The target is a DUF4242 domain-containing protein.

Target sequence: MPMYVIEREVPGAHELTAEQLQEASRQSNAVRNELGSADLQWMHSYISEDKIYCVYIAKDTDIIQEHSRCLDIPISRVCRVGSVTNPTTGGA

Starting minibinder sequence: SRIDRLERMLAGLRRGRERFKRRAEQNAPAAEMQRLFQEVFNAMEALYFATQATPESPETERILRAGLALYGNTQDVSFDYNARQAQ

Predicted starting complex, target first:
């Protein structure tokens, strides 16, 4: 089951409060449960200045698009993850 | 074997999920629950990448899907725990 990184253009994303992020997270989890947690799993997201990067494991890109449509948060890019590296990759 | 390694990782993830569920039912403090969730997350992430580094087979797919189900259940337990703490 593939992993995806999703880019979302969210102007002022870095100014979102902890309460706003908590509410957005609750809504994201609720939509995931409605769509079927066996086919879509949210790992985490990175919140930058004007962009949010979301990491999912999902059966396909269609369920990712539906999740974003239910949340009314547009996707600007969907990238399938080919590999992940970290400092230990170079030391083994 | 590589499948044996994946099965051991799955077993570790299962034990982490069981611990998370038990402590949630006991209403353990939020900080402990966050730590236990992080342990489950780390175990799931490790299992995912280990399955991707192993040749595809019915066994690797079954192991991955079992892990994803345990991770999803952990999220469901976390949701119920947080709902109880909000009362």
């Amino acid at each position: 089951m593939p992993m995806y990184v999703i880019e979302r253009e969210v102007p002022g994303a870095h100014e979102l409060t902890a309460e706003q992020l908590q509410e957005a997270s609750r809504q994201s989890n609720a939509v995931r449960n409605e769509l079927g947690s066996a086919d879509l799993q949210w790992m985490h997201s990175y919140i930058s200045e004007d962009k949010i990067y979301c990491v999912y494991i999902a059966k396909d890109t269609d369920i990712i698009q539906e999740h974003s449509r239910c949340l009314d948060i547009p996707i600007s890019r969907v990238c399938r993850v080919g590999s992940v590296t970290n400092p230990t990759t170079g030391g083994a | 074997s590589r499948i044996d390694r994946l099965e051991r990782m799955l077993a570790g993830l299962r034990r982490g999920r069981e611990r998370f569920k038990r402590r949630a039912e006991q209403n353990a403090p939020a900080a402990e629950m966050q730590r236990l969730f992080q342990e489950v997350f780390n175990a799931m992430e490790a299992l995912y990448f280990a399955t991707q580094a192993t040749p595809e087979s019915p066994e690797t797919e079954r192991i991955l899907r079992a892990g994803l189900a345990l991770y999803g259940n952990t999220q469901d337990v976390s949701f119920d725990y947080n709902a109880r703490q909000a009362q």

All structures and binding outcomes described here were predicted by computer, and none was measured.

The first mutant changed binder Glu61 to Met and Leu68 to Trp, both in helix 3. Applied to the starting design, the pair was predicted to disfavor binding. Leu68 had rested against target Met1 and Ile57, while Glu61 had only grazed target Met1. The mutant could not be placed reliably on the target. An indole ring may have been too bulky for the leucine's site, although neither mutation was tested alone. The starting design remained the parent, meaning the best design so far.

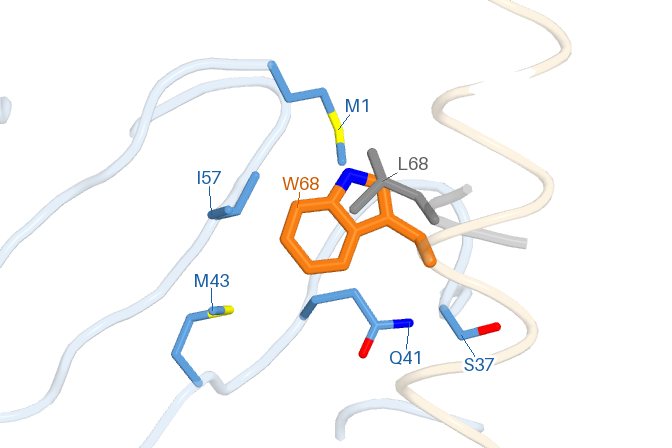
Binder Leu68 to Trp near target Met1, Gln41 and Ile57, with the old side chain in gray, the new one in orange and target residues in blue. Only one of the repeated predictions is pictured each time, with dashes for its possible hydrogen bonds; only those that persist from model to model count as bonds in the text.

A mutant combining Leu64 to Met, Arg65 to Val, Gly72 to Gln and Gln75 to Glu was expected to bind far less avidly than the parent. Of these helix 3 residues, only Gln75 had been well engaged, hydrogen bonding to target Arg32 and the backbone of target Trp42. Glutamate might seem a good partner for arginine, but it lacks the donor group of glutamine's amide. No dependable complex emerged to show which mutation mattered.

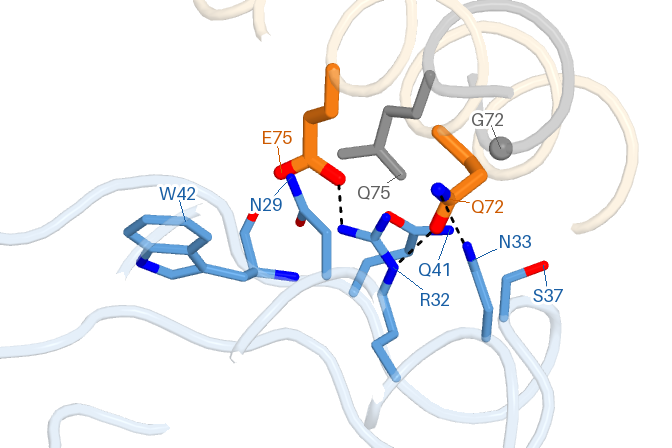
Binder Gly72 to Gln and Gln75 to Glu, with target Arg32, Ser37, Gln41 and Trp42.

According to the model, Leu68 to Phe with Asp76 to Leu likely diminished binding. Binder Asp76 had lain at the fringe of target Arg32 and Asn33, polar company for a leucine, and the phenyl ring may have fitted poorly against target Met1 and Ile57. Both ideas remained conjecture because the mutant's position on the target was uncertain.

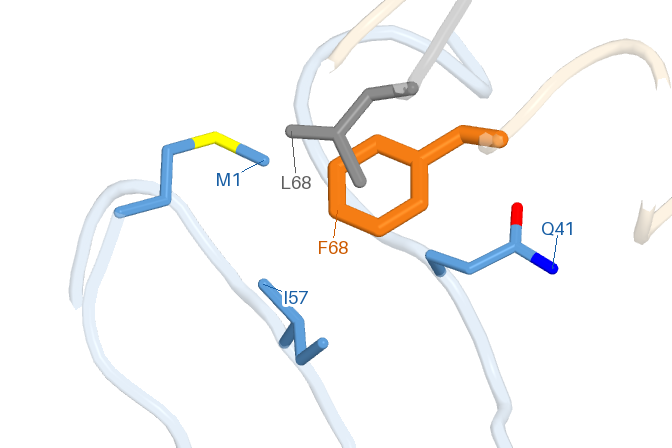
Binder Leu68 to Phe, with target Met1, Gln41 and Ile57.

The Gly72 to Asp mutant was predicted to show binding on par with the parent. Glycine had scarcely reached target Arg32 and Gln41, whereas aspartate formed a salt bridge with target Arg32 and a hydrogen bond to target Ser37. Meanwhile, binder Tyr71 lost its packing against target Gln41. That loss, or the cost of stripping water from a carboxylate, may have offset the gains. The mutation was not kept.

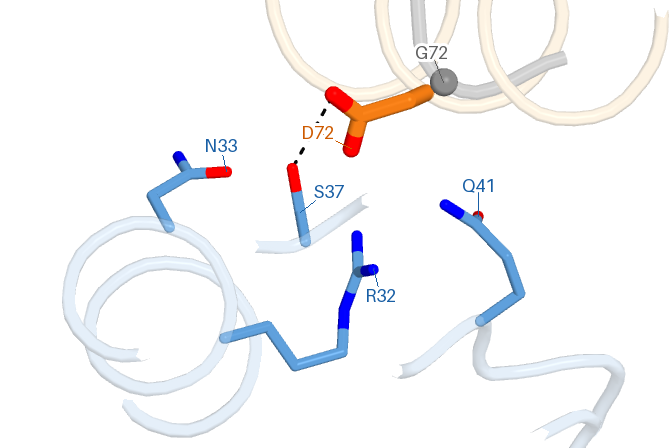
Binder Gly72 to Asp, with target Arg32, Ser37 and Gln41.

With Tyr48 to Ala and Arg65 to Leu, the computed affinity probably sank below the parent's. Binder Tyr48, in helix 2, had lain against target Met3 and Ile57 and hydrogen bonded to the backbone of target Met1 and Met3. Binder Arg65 had made only glancing contacts. No trustworthy pose was found, and removal of the aromatic side chain seemed the likelier cause.

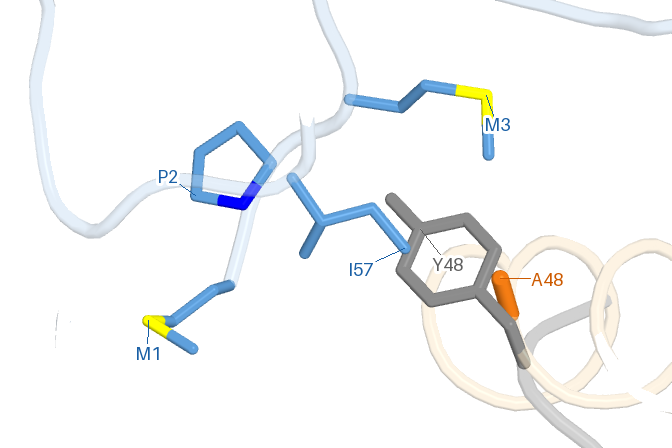
Binder Tyr48 to Ala, with target Met1, Pro2, Met3 and Ile57.

Predicted binding after Arg2 to Glu, Glu18 to Arg, Phe49 to Leu and Asp76 to Glu was tentatively unchanged. The first two positions, in helix 1, had no lasting contact with the target before or after. Binder Phe49 had covered target Met3 and Val84, and the smaller leucine retained only Val84. Binder Glu76 gained a hydrogen bond to target Ser37. These changes may have balanced out or each mattered little, and the parent stood.

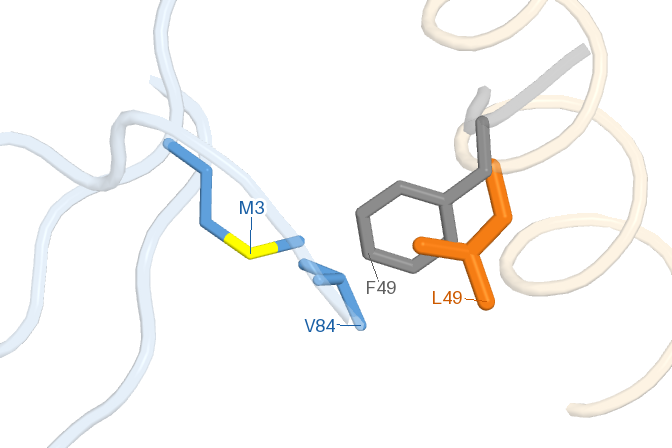
Binder Phe49 to Leu, with target Met3 and Val84.

Applied to the parent, Tyr48 to Arg with Glu61 to Arg was modelled as binding-neutral. Binder Arg48 still leaned on target Met3 and Ile57, plausibly through its long aliphatic stem, but lost the tyrosine's hydrogen bonds. Binder Arg61 made no steady contact, and Phe49 let go of target Met3. In possible compensation, binder Gln52 engaged target Ser83 and the backbone of target Val84, while binder Asp76 bonded to target Ser37. Neither mutation was retained.

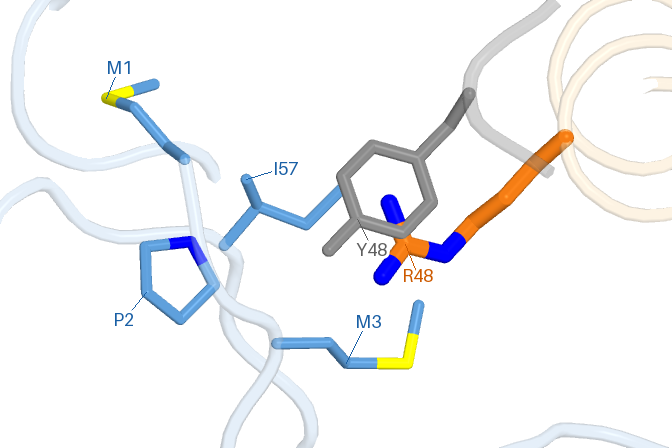
Binder Tyr48 to Arg, with target Met1, Met3 and Ile57.

The mutant carrying Phe41 to Tyr, Glu61 to Leu, Leu64 to Thr and Arg65 to Pro was expected to bind much less avidly than the parent. Binder Phe41, in helix 2, had packed against target Met43, and the other three had merely brushed the target. No convincing complex was obtained. Proline lacks the backbone NH that a helix relies on, so distortion of helix 3 was a reasonable but unproven suspect.

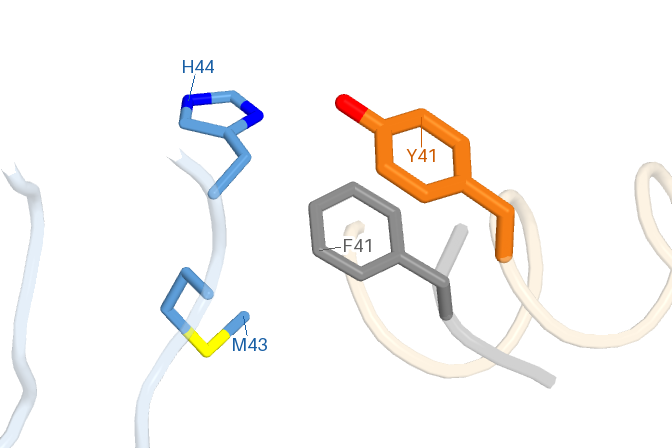
Binder Phe41 to Tyr, overlaid on the parent's pose, with target Met43 and His44.

From what the model said, Glu45 to Met, Phe49 to Val, Thr60 to Val and Asp76 to Arg together likely enhanced binding. Binder Glu45 had lacked a steady partner, but methionine lay across target Met3 and Met43, a flexible nonpolar chain meeting two of its own kind. Binder Val49 held target Val84 while giving up target Met3. Binder Val60 stayed off the interface, Arg76 only skimmed target Asn33, and the unmutated Phe79 newly settled against target Asn29 and Ala30. Met45 offered an appealing explanation, but it was not isolated. All four mutations passed into the new parent.

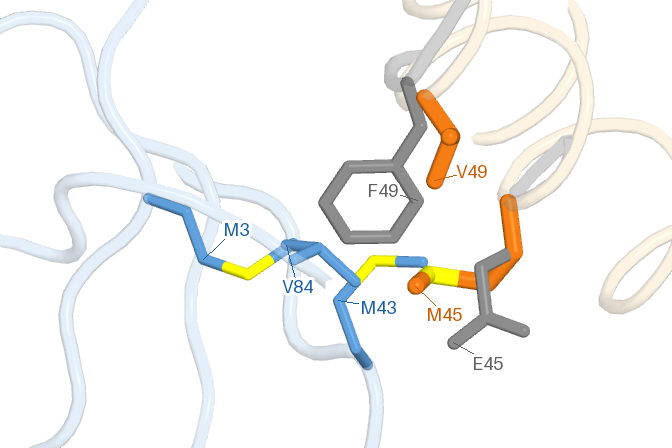
Binder Phe49 to Val and Glu45 to Met, with target Met3, Met43 and Val84.

The Phe41 to Thr and Gly72 to Leu mutant was predicted to show weaker binding than this parent. Threonine kept the phenylalanine's contact with target Met43 but not with target His44, and leucine pressed a nonpolar group against the polar target Ser37. Binder Met44 and Leu68 gained packing on target Met43 and Gln41, respectively, while binder Phe79 lost target Ala30. The added packing apparently did not repay the losses.

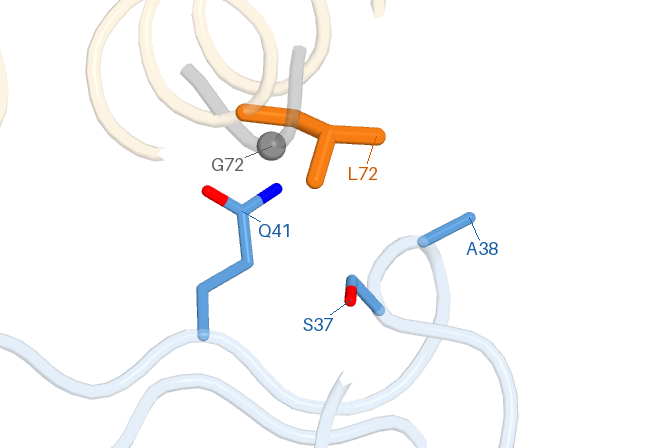
Binder Gly72 to Leu, with target Ser37, Ala38 and Gln41.

The Gln75 to Tyr mutant's modelled affinity probably fell below the parent's. In this parent, binder Gln75 hydrogen bonded to target Gln41. Tyrosine traded that bond for packing against target Arg32, and binder Phe79 slipped off target Asn29. The site seemed to prefer a slender amide to a large ring.

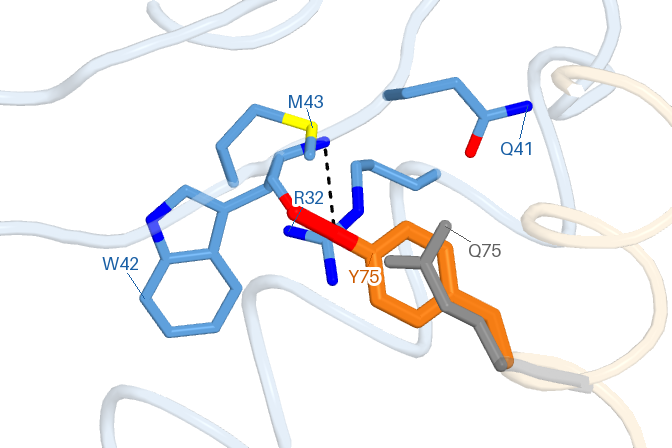
Binder Gln75 to Tyr, with target Arg32, Gln41 and Trp42.

Binding after Leu68 to Pro was, as a tentative prediction, greatly reduced. The leucine had contacted target Met1 and Ile57 through its side chain and target Gln41 through a backbone hydrogen bond. The mutant had no well-defined bound arrangement. Proline probably both removed the packing and disturbed helix 3 where it met the target.

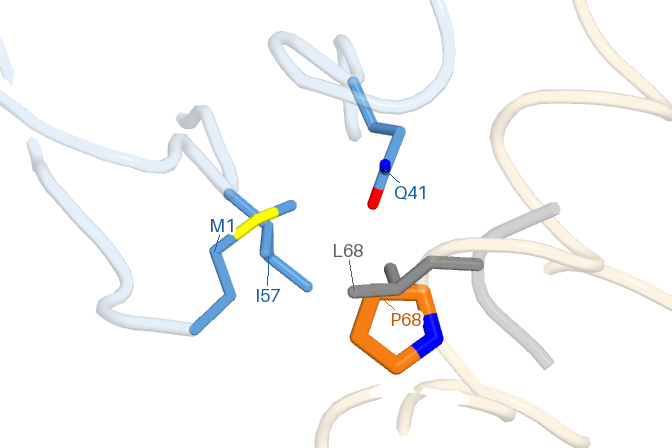
Binder Leu68 to Pro, with target Met1, Gln41 and Ile57.

Applied to the parent, Val49 to Lys, Arg65 to Tyr, Leu68 to Phe and Phe79 to Ile were computed to disfavor binding. Binder Arg65 had been free of stable contacts, but the others had all supplied packing: Val49 on target Val84, Leu68 on target Met1 and Ile57, and Phe79 on target Asn29 and Ala30. Charging one such contact and reshaping the others may have been too much, though there was no reliable pose to confirm it.

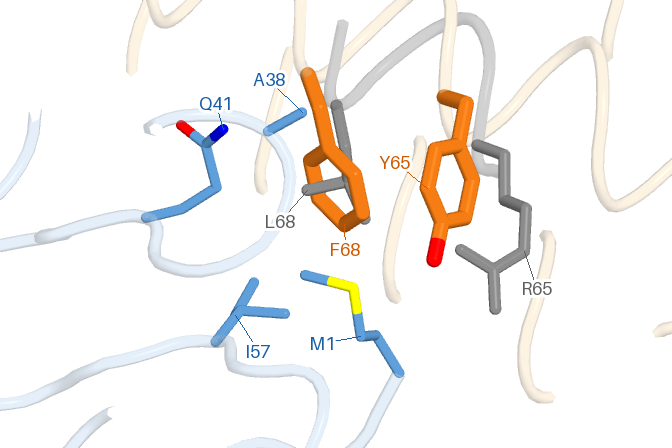
Binder Leu68 to Phe and Arg65 to Tyr, with target Met1, Ala38, Gln41 and Ile57.

The Gly72 to Asp mutant, made this time from the current parent, was expected to bind far more avidly than that parent. Where glycine had hardly met the target, aspartate nestled against target Ser37 and Ala38, hydrogen bonding to the serine and to the alanine's backbone. Its own backbone bonded to target Gln41, on which binder Leu68 now also packed. A short carboxylate is well suited to accepting bonds from hydroxyl and backbone NH groups. Since the same mutation had been neutral in the starting design, its value evidently depended on the intervening mutations, which perhaps seated helix 3 differently. This mutant became the parent.

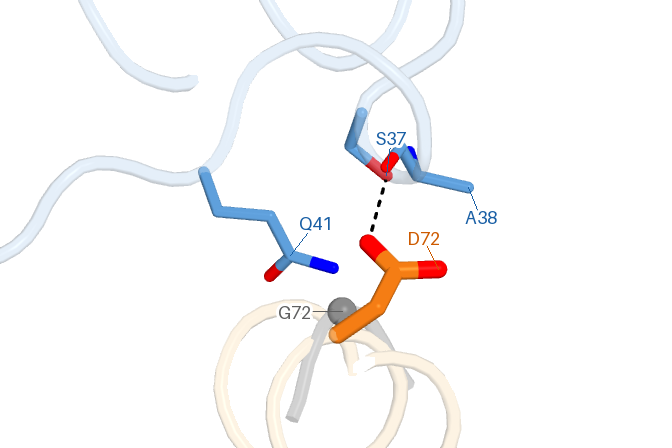
Binder Gly72 to Asp, with target Ser37, Ala38 and Gln41.

By the model's account, Arg17 to Ala with Phe41 to Leu likely enhanced binding. Position 17, in helix 1, made no persistent contact in either form. Leucine only grazed target Met43 and His44, where the ring had packed, but binder Met44 now rested on target Met43. Binder Asp72 gained a salt bridge with target Arg32 and packing on target Gln41 while losing its bond to the backbone of target Ala38, and binder Leu68 released target Gln41. The smaller residue at 41 may have let the interface resettle, although an indirect effect of Ala17 could not be excluded. Both mutations were carried forward.

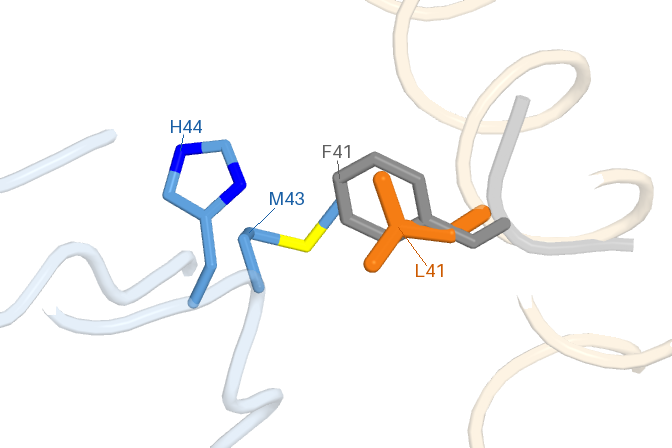
Binder Phe41 to Leu, with target Met43 and His44.

The Arg76 to Ala mutant was predicted to show weaker binding than the new parent. Binder Arg76 had by now acquired a hydrogen bond to target Ser37. Alanine's methyl group could not replace it and made only slight contact with target Arg32, which suggested that the long polar side chain was useful here.

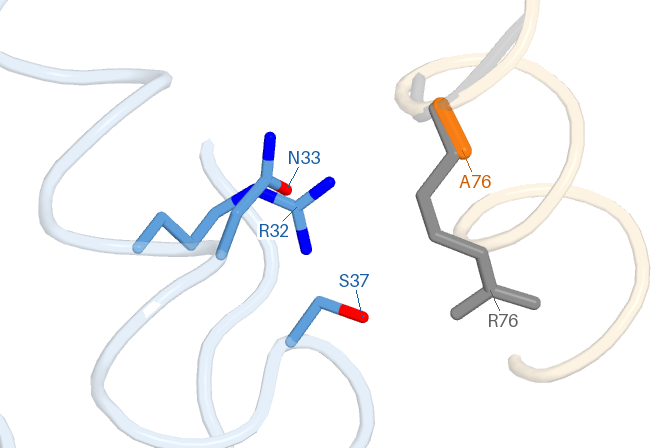
Binder Arg76 to Ala, with target Arg32, Asn33 and Ser37.

With Leu41 to Phe and Asp72 to Gly, the computed affinity probably sank far below the parent's. Phenylalanine regained its packing on target Met43 and His44, and the backbone of binder Leu68 bonded to target Gln41 again. However, glycine surrendered the salt bridge to target Arg32 and the hydrogen bond to target Ser37. Binder Met44 also left target Met43, and binder Gln75 lost its bond to the backbone of target Trp42. Given the earlier single mutant, loss of the aspartate probably explained much of the drop. Neither reversion was kept.

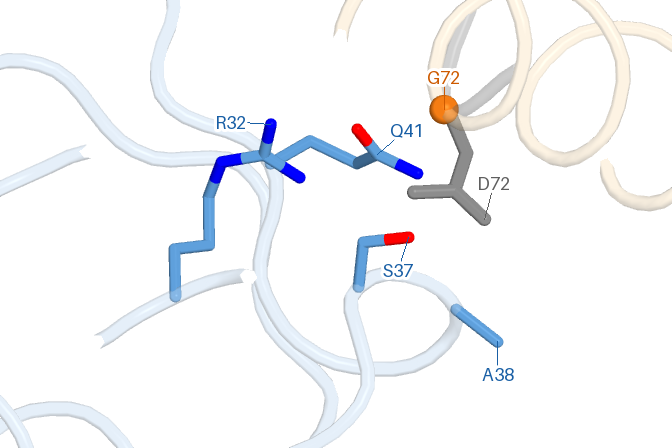
Binder Asp72 to Gly, with target Arg32, Ser37, Ala38 and Gln41.

The best design overall therefore carried Arg17 to Ala, Phe41 to Leu, Glu45 to Met, Phe49 to Val, Thr60 to Val, Gly72 to Asp and Asp76 to Arg. It was predicted to bind far better than the starting design, with a confidently modelled interface.

Final sequence: SRIDRLERMLAGLRRGAERFKRRAEQNAPAAEMQRLFQEVLNAMMALYVATQATPESPEVERILRAGLALYDNTQRVSFDYNARQAQ

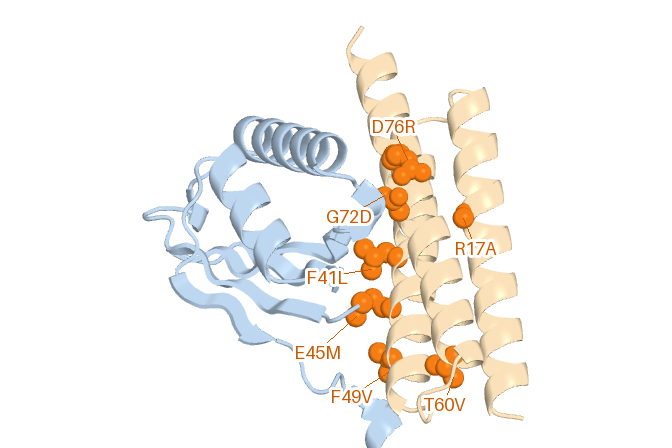
The whole final complex, with the target in pale blue, the binder in pale orange and side chains that differ from the start as orange spheres.

Taken together, the predictions favored a binder that met this target with helices 2 and 3, offering both a nonpolar patch and a polar one. In the nonpolar patch, binder Met44, Met45, Tyr48, Val49 and Leu68 covered target Met1, Met3, Met43, Ile57 and Val84. Binder Tyr48 and Tyr71 combined ring packing with hydrogen bonds to the target backbone, although arginine was tolerated at 48 in one combination. Positions 41 and 49 did not require aromatic rings, since leucine and valine served there in improved mutants. Further along helix 3, Phe79 packed on target Asn29 and Ala30.

Opposite target Arg32, Ser37 and Gln41, the predictions favored polar binder side chains: aspartate at 72, glutamine at 75 and arginine at 76. Each was supported by a single mutant, though the aspartate paid off only after other positions had changed. The predictions argued against proline in helix 3, tyrosine at 75 and alanine at 76. Less certainly, because other mutations came along with them, they also argued against aromatic rings at 68, alanine at 48, lysine at 49, and leucine or glutamine at 72.